A phenylalanine on an exposed strand marked the binding site on the target, a DNA breaking-rejoining protein from Eubacteriales. The binder was an antibody Fv, numbered sequentially along each chain. Nothing was measured experimentally; all structures and binding effects were computational predictions.

Target sequence: MQQIICKTGCIQSVGGAIDSTAAQYTITAHVKLYNAVQSARLTVVLQKNVQTWSGTWDDIFVFSAGGAGSAALAHEMRLSSGVYRAKIIADVYDPGGIRADTSTVYTAERIVS

Starting design: VH: QVQLVQSGAEVKKPGSSVKVSCKASGGTKSFYAISWVRQAPGQGLEWMGWINSEIEQTNYAQKFQGRVIITADESSNTAYMELNSLKSEDTAVYYCAKAGFSLFYPGPPLFAMALKIWGQGTMVTVSS VL: DIVLTQTPLSLPVSLGDQASISCRSSQSSLIFFFDNYLHWYLQKPGQSPKLLIYKASNRASGVPDRFSGSGSGTDFTLKISRVEAEDLGVYFCSQVHSDYSYTFGAGTKLELK

Backbone model:
Amino acid sequence: MQQIICKTGCIQSVGGAIDSTAAQYTITAHVKLYNAVQSARLTVVLQKNVQTWSGTWDDIFVFSAGGAGSAALAHEMRLSSGVYRAKIIADVYDPGGIRADTSTVYTAERIVS
Amino acid sequence: QVQLVQSGAEVKKPGSSVKVSCKASGGTKSFYAISWVRQAPGQGLEWMGWINSEIEQTNYAQKFQGRVIITADESSNTAYMELNSLKSEDTAVYYCAKAGFSLFYPGPPLFAMALKIWGQGTMVTVSS
Amino acid sequence: DIVLTQTPLSLPVSLGDQASISCRSSQSSLIFFFDNYLHWYLQKPGQSPKLLIYKASNRASGVPDRFSGSGSGTDFTLKISRVEAEDLGVYFCSQVHSDYSYTFGAGTKLELK
Repeated sequence: MQQIICKTGCIQSVGGAIDSTAAQYTITAHVKLYNAVQSARLTVVLQKNVQTWSGTWDDIFVFSAGGAGSAALAHEMRLSSGVYRAKIIADVYDPGGIRADTSTVYTAERIVS
Repeated sequence: QVQLVQSGAEVKKPGSSVKVSCKASGGTKSFYAISWVRQAPGQGLEWMGWINSEIEQTNYAQKFQGRVIITADESSNTAYMELNSLKSEDTAVYYCAKAGFSLFYPGPPLFAMALKIWGQGTMVTVSS
Repeated sequence: DIVLTQTPLSLPVSLGDQASISCRSSQSSLIFFFDNYLHWYLQKPGQSPKLLIYKASNRASGVPDRFSGSGSGTDFTLKISRVEAEDLGVYFCSQVHSDYSYTFGAGTKLELK
């Protein structure tokens, strides 16, 4: 079983966005690894702010993608009015299935009217 | 804790329609992500569809496409399932259930869509 | 169409027995790379179904540790190490597919000999 050591982390880039289109919104995310022998898993949690006074975020829907060395996803949907963000979780696995790294980032908030 | 309370039992004639309600209460969060599942007497579970009102999306099982309409009223925290052109084989208990997107697995948020919270069921009898 | 085949359909047991229930899918549950969207429910007589195991092997809140789930891809097993009277009822497996639709198995009735 091979062990991969990531001296400065395994993730080269990770990010995403919630962008408006003509009548819908597109949620995108990506992750790129330094070493393509590792596998990436993207988990994207669409969240809605439901109590502005407490900063409370509800999980609305979840998207997933994976791949060797990288992963990406894009989903189009309508959104009800409110404030949204996407929580983007990237997990990195060695060939034996052991998680070698993880990172969590958030998109900018998107106000939907 | 969120609870799902469904409307009462109904008796319908073939060819008519039924509309079952499912009200979410007892929680602090907005109502969304409701599935409908039915169970004929002595039979297994059959998924009919779901609605997620926050993404304004429905998803219907192919068997029910064209006959089922699932809607939600966010102001009342109530989802509805309407089944049209009823036949005797539509006699069943109809359940609403809320999918879990998190809270079942320590660590990264869950995205498994397991049906965590179920309503009490609504018996719909279709008889001539 | 995706089919979940549960075996056996009826499982007579004595209290204290080990029980094992199989669920086989016509399509792999690894639709999101590393995740098995395969869940187990228990329906006791006269009650609504209740979630027992999610993602093949994770016990839902309040589920005793005598329940364990295993498997990946197409073949899944639910085991009860020592059956108690409260465990009697019908066990259903369920799979969530890549289009976010659901399929249920036909059920396995766990009943006393």

Initially, that phenylalanine, target F61, was surrounded by heavy-chain W50, I55 and F101 and light-chain Y100. Salt bridges joined heavy-chain E54 and E56 to target K48 and R78, respectively, and light-chain D35 to target R41.

## Candidate 1

Heavy-chain W50L and F111T were combined with light-chain D35W. W50 had contacted target F61, D35 had paired with target R41, and F111 had no stable partner. Scoring suggested poorer binding, and the starting design remained the baseline. No reliable pose emerged. Losing the aromatic contact or the salt bridge could have been responsible.

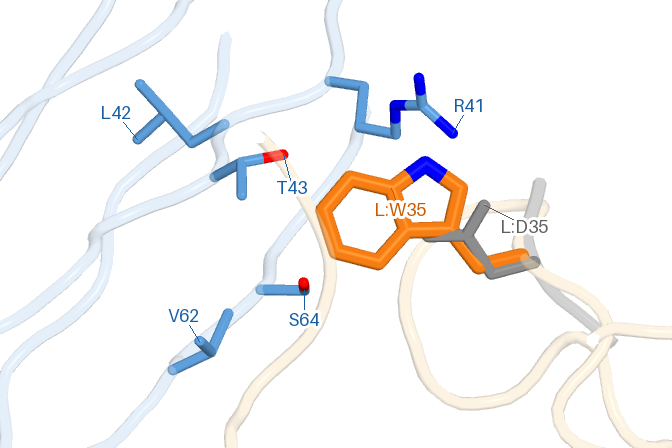
Light-chain D35W overlaid on the earlier pose, with the old side chain gray, the new one orange, and target R41, L42, T43, V62 and S64 blue. Throughout, dashed lines are the polar contacts of just the one model drawn; the text follows the consensus of the predictions, so the two can differ.

## Candidate 2

Heavy-chain P108N replaced a CDR-H3 proline that made no lasting target contact. Carrying it, the Fv was predicted to be a stronger binder, and it became the baseline. The asparagine found no partner either, and heavy-chain F101 lost contact with target F61. The contacts did not explain the gain, although removing proline may have relaxed the loop.

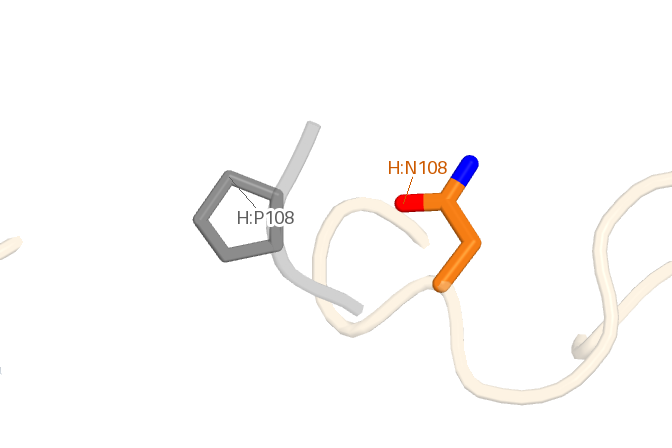
Heavy-chain P108N, with the old binder overlaid on the new pose and no target residue close enough to draw.

## Candidate 3

Heavy-chain N52R and G107F replaced an asparagine hydrogen-bonded to the backbone of target I60 and a glycine without stable contacts. Predicted binding was judged far worse than the baseline's. The variant could not be placed confidently. Arginine may have been too long for that hydrogen bond, or phenylalanine may have distorted CDR-H3.

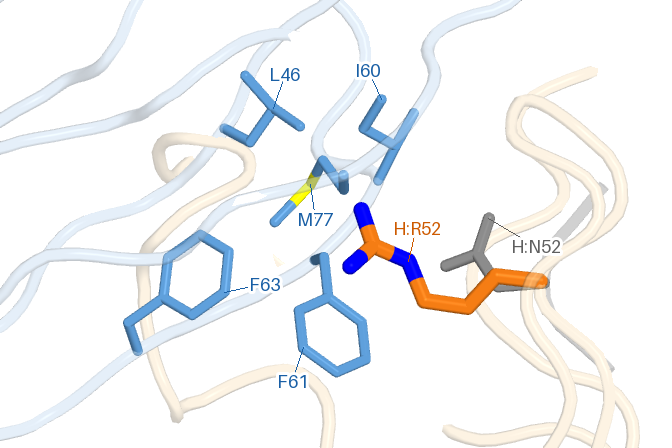
Heavy-chain N52R overlaid on the earlier pose, with target L46, I60, F61, F63 and M77.

## Candidate 4

Heavy-chain Y32I accompanied light-chain Y100F. Y32 had lain against target D58, D59 and I60, hydrogen-bonding to the D59 backbone, while Y100 had touched target F61. The pair seemed to hurt computed binding severely. No dependable pose resulted. Both substitutions removed a hydroxyl, and Y32I also removed a ring, but their effects could not be separated.

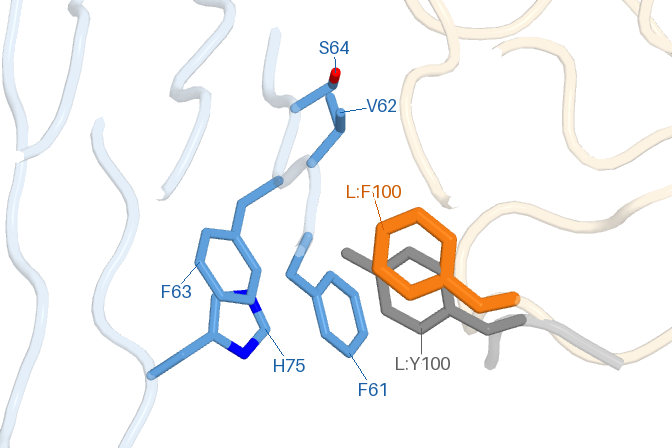
Light-chain Y100F with target F61, V62, F63, S64 and H75.

## Candidate 5

Heavy-chain E54D and F101I were made together. E54 had paired with target K48, touched I60 and hydrogen-bonded to S80; heavy-chain F101 by then had no persistent contact. Binding was expected to be greatly improved, and this candidate became the baseline.

Heavy-chain D54 kept those partners and added a backbone hydrogen bond to target Y84, while I101 settled against target D59, F61 and V62. The shorter acid may have drawn its loop closer, and the branched isoleucine may have fitted the strand better than a ring. Neither was tested alone.

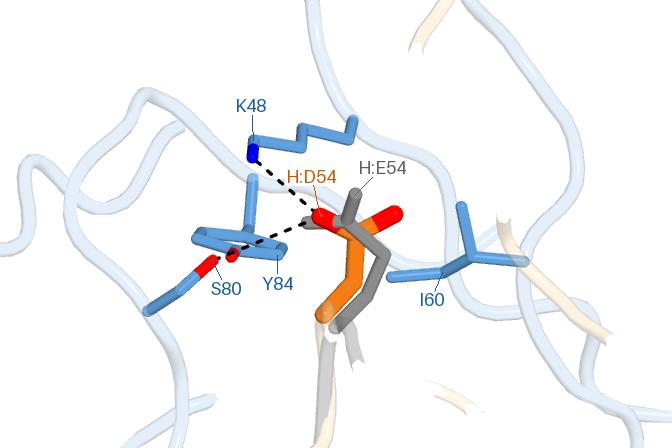
Heavy-chain E54D with target K48, I60, S80 and Y84.

## Candidate 6

Heavy-chain G107P and F111Y and light-chain S29L altered residues without stable target contacts. With these applied, binding was predicted to go down, so the baseline stood. The new residues also lacked partners. Heavy-chain I101 lost target V62, light-chain F34 lost target R41, and light-chain F33 exchanged target G66 for Y93, suggesting an indirect effect through loop shape.

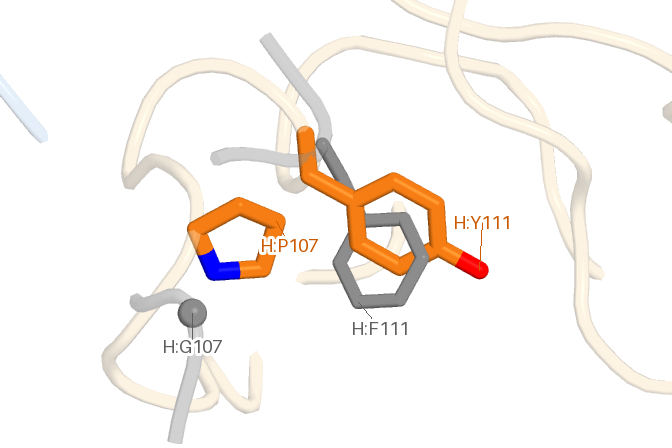
Heavy-chain G107P and F111Y, with the old binder overlaid on the new pose and no target residue within drawing range.

## Candidate 7

Heavy-chain D54K reversed the charge of the residue that engaged target K48, I60, S80 and Y84. Scoring suggested far poorer binding, and the substitution was dropped. The complex could not be modelled reliably, probably because a salt bridge had given way to repulsion from target K48.

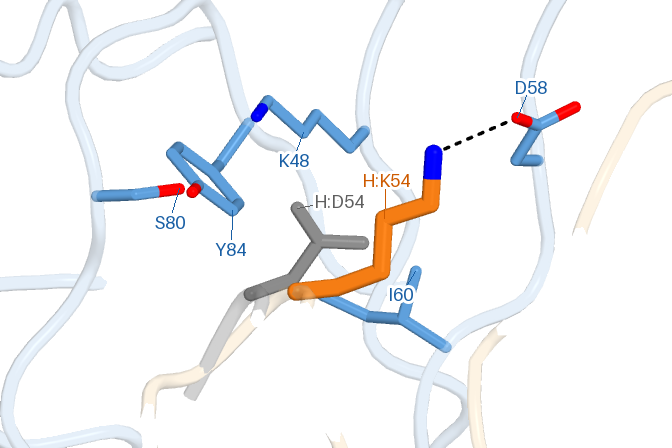
Heavy-chain D54K with target K48, D58, I60, S80 and Y84.

## Candidate 8

Heavy-chain F111Y was paired with light-chain D35N; neither original residue consistently touched the target in this baseline. The variant was predicted to be a weaker binder and was set aside. Neither replacement gained a contact, and heavy-chain I101 lost target V62. Removing a negative charge may have mattered, but the contacts gave no clear cause.

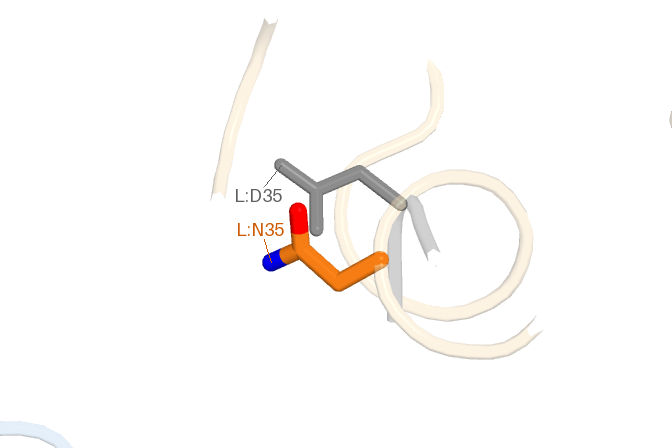
Light-chain D35N, with no target residue near enough to show.

## Candidate 9

Heavy-chain K29S and F111Y were combined with light-chain I31G. Only K29 had a regular partner, target D58. Computed binding was judged better, and all three substitutions entered the baseline.

S29 still touched target D58, while Y111 and G31 made no lasting contact. The pose shifted: light-chain F33 lost target G66, but light-chain F34 gained target A65 and G66 and a backbone hydrogen bond to R41. Glycine may have let CDR-L1 settle differently, though its contribution was not isolated.

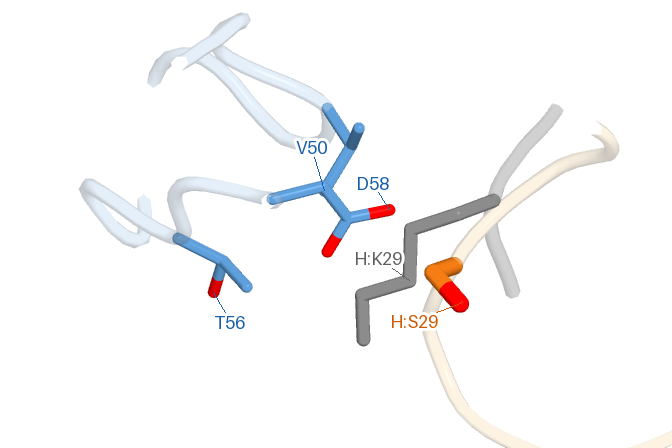
Heavy-chain K29S with target V50, T56 and D58.

## Candidate 10

Light-chain S101E replaced a CDR-L3 serine with no consistent target partner. It seemed to hurt predicted binding greatly and was not kept. No trustworthy pose was obtained, so contacts offered no explanation. A larger, charged side chain may have disturbed neighbouring light-chain Y100.

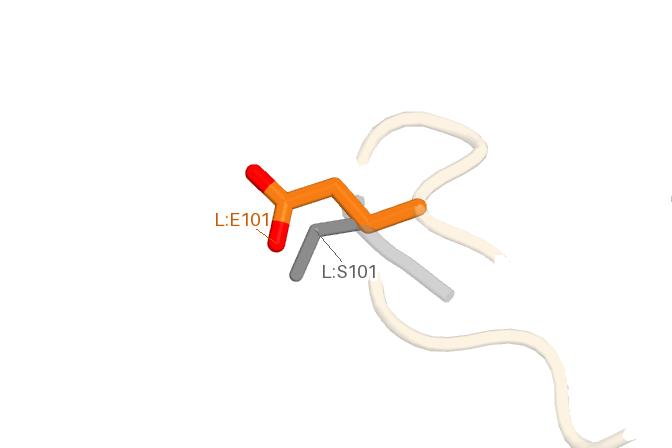
Light-chain S101E, with no target residue close enough to draw.

## Candidate 11

Light-chain D35T removed an aspartate that, in this baseline, again formed a salt bridge with target R41. Binding was expected to be diminished, and the aspartate was retained. Threonine made no stable contact, and light-chain F34 lost its hold on target R41 and A65. The charge pair plausibly helped position the loop.

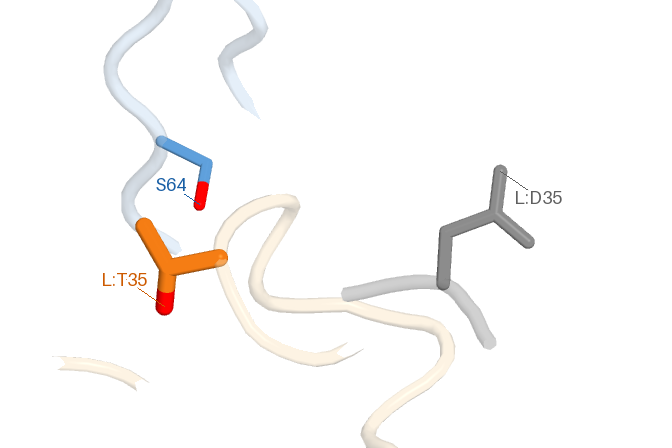
Light-chain D35T near target S64, with the old binder overlaid on the new pose.

## Candidate 12

Heavy-chain W50M replaced the tryptophan resting against target F61. With this substitution alone, binding was predicted to fall sharply, leaving the baseline unchanged. No convincing pose was found. Flexible methionine probably could not replace the broad aromatic face, consistent with the earlier candidate carrying leucine here.

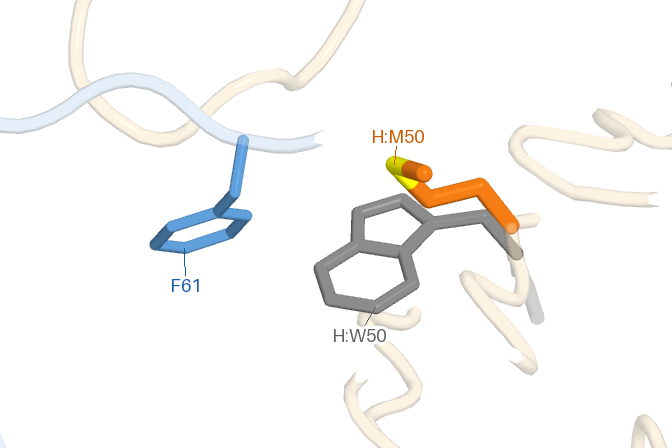
Heavy-chain W50M with target F61.

## Candidate 13

Heavy-chain S30Y and L103G changed peripheral residues: S30 had grazed target D58, and L103 had brushed target D59 and K87. Scoring suggested much poorer binding, and both were discarded. Y30 reached target V50, while G103 only skimmed target D59. These small changes did not account for the loss; altered loop conformations might have.

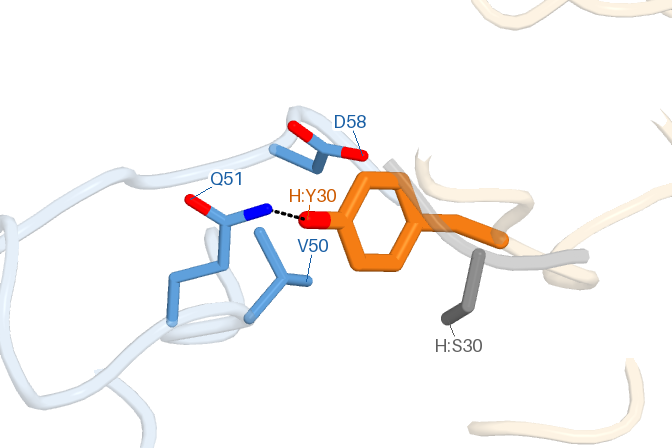
Heavy-chain S30Y with target V50, Q51 and D58.

## Candidate 14

Heavy-chain I55V and I101Y accompanied light-chain D35Y. I55 had contacted target F61 and M77, I101 had only grazed target D59, and D35 had paired with target R41. The variant was predicted to be a far weaker binder than the baseline. Its pose was uncertain. Reduced hydrophobic contact, added bulk or the missing salt bridge could each have contributed.

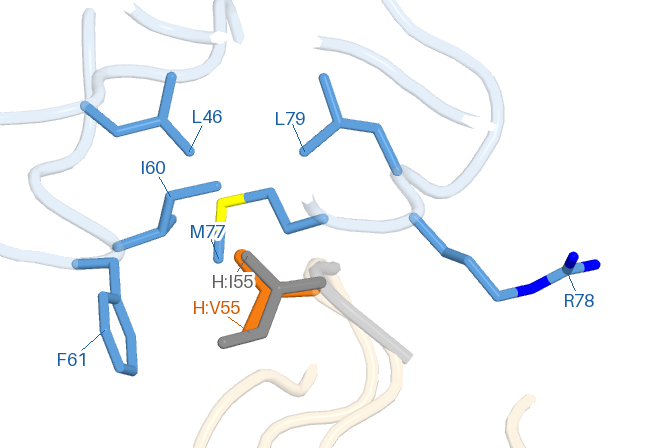
Heavy-chain I55V with target L46, I60, F61, M77, R78 and L79.

## Candidate 15

Heavy-chain A112V was combined with light-chain F34T. A112 had no stable partner, whereas F34 had covered target R41, S64, A65 and G66 and hydrogen-bonded to R41 through its backbone. Binding was expected to be greatly diminished, and neither substitution was kept.

T34 hydrogen-bonded to target R41 but lost the broader contact. V112 remained unengaged, and heavy-chain Y111 reached target I89. Losing the ring over these small target residues was a plausible cause, though not isolated.

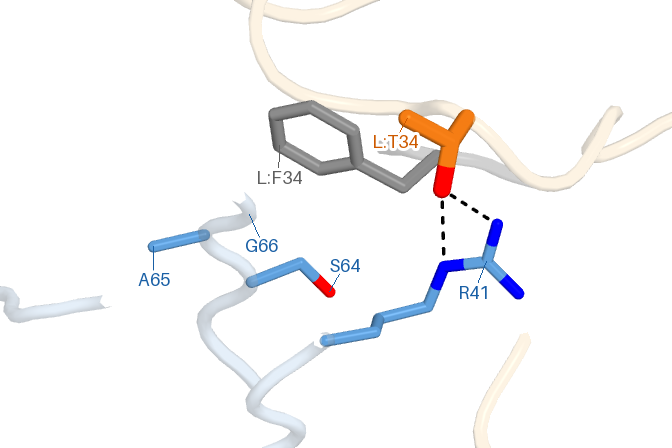
Light-chain F34T with target R41, S64, A65 and G66.

## Final design and target preferences

Candidate 9 was the best overall, carrying heavy-chain K29S, E54D, F101I, P108N and F111Y and light-chain I31G. Its predicted binding was far better than the starting design's, and its interface was modelled with moderate confidence.

Final design: VH: QVQLVQSGAEVKKPGSSVKVSCKASGGTSSFYAISWVRQAPGQGLEWMGWINSDIEQTNYAQKFQGRVIITADESSNTAYMELNSLKSEDTAVYYCAKAGISLFYPGNPLYAMALKIWGQGTMVTVSS VL: DIVLTQTPLSLPVSLGDQASISCRSSQSSLGFFFDNYLHWYLQKPGQSPKLLIYKASNRASGVPDRFSGSGSGTDFTLKISRVEAEDLGVYFCSQVHSDYSYTFGAGTKLELK

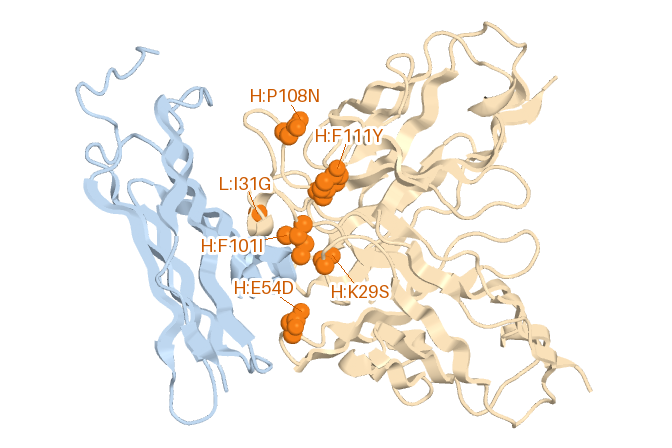
The final complex, with the target pale blue, the binder pale orange and side chains differing from the start as orange spheres.

The predictions favored aromatic and hydrophobic side chains around target F61, most clearly tryptophan at heavy-chain 50, alongside heavy-chain I55 and light-chain Y100. Heavy-chain N52 and light-chain Y100 also hydrogen-bonded to that strand's backbone. The rings of heavy-chain Y32 and light-chain F34 covered the flanking surface, although support for these positions other than W50 came only from contacts and combined substitutions.

The target's basic residues favored acidic partners: heavy-chain D54 for K48, light-chain D35 for R41, and the untested heavy-chain E56 for R78. The largest predicted gain paired aspartate at heavy-chain 54 with isoleucine at 101. The predictions disfavored reversing or removing the tested acidic charges, shrinking the contacting aromatics, and placing glutamate at light-chain 101. Substitutions at loop positions without direct contacts moved predicted binding in both directions, so such positions could not be assumed neutral.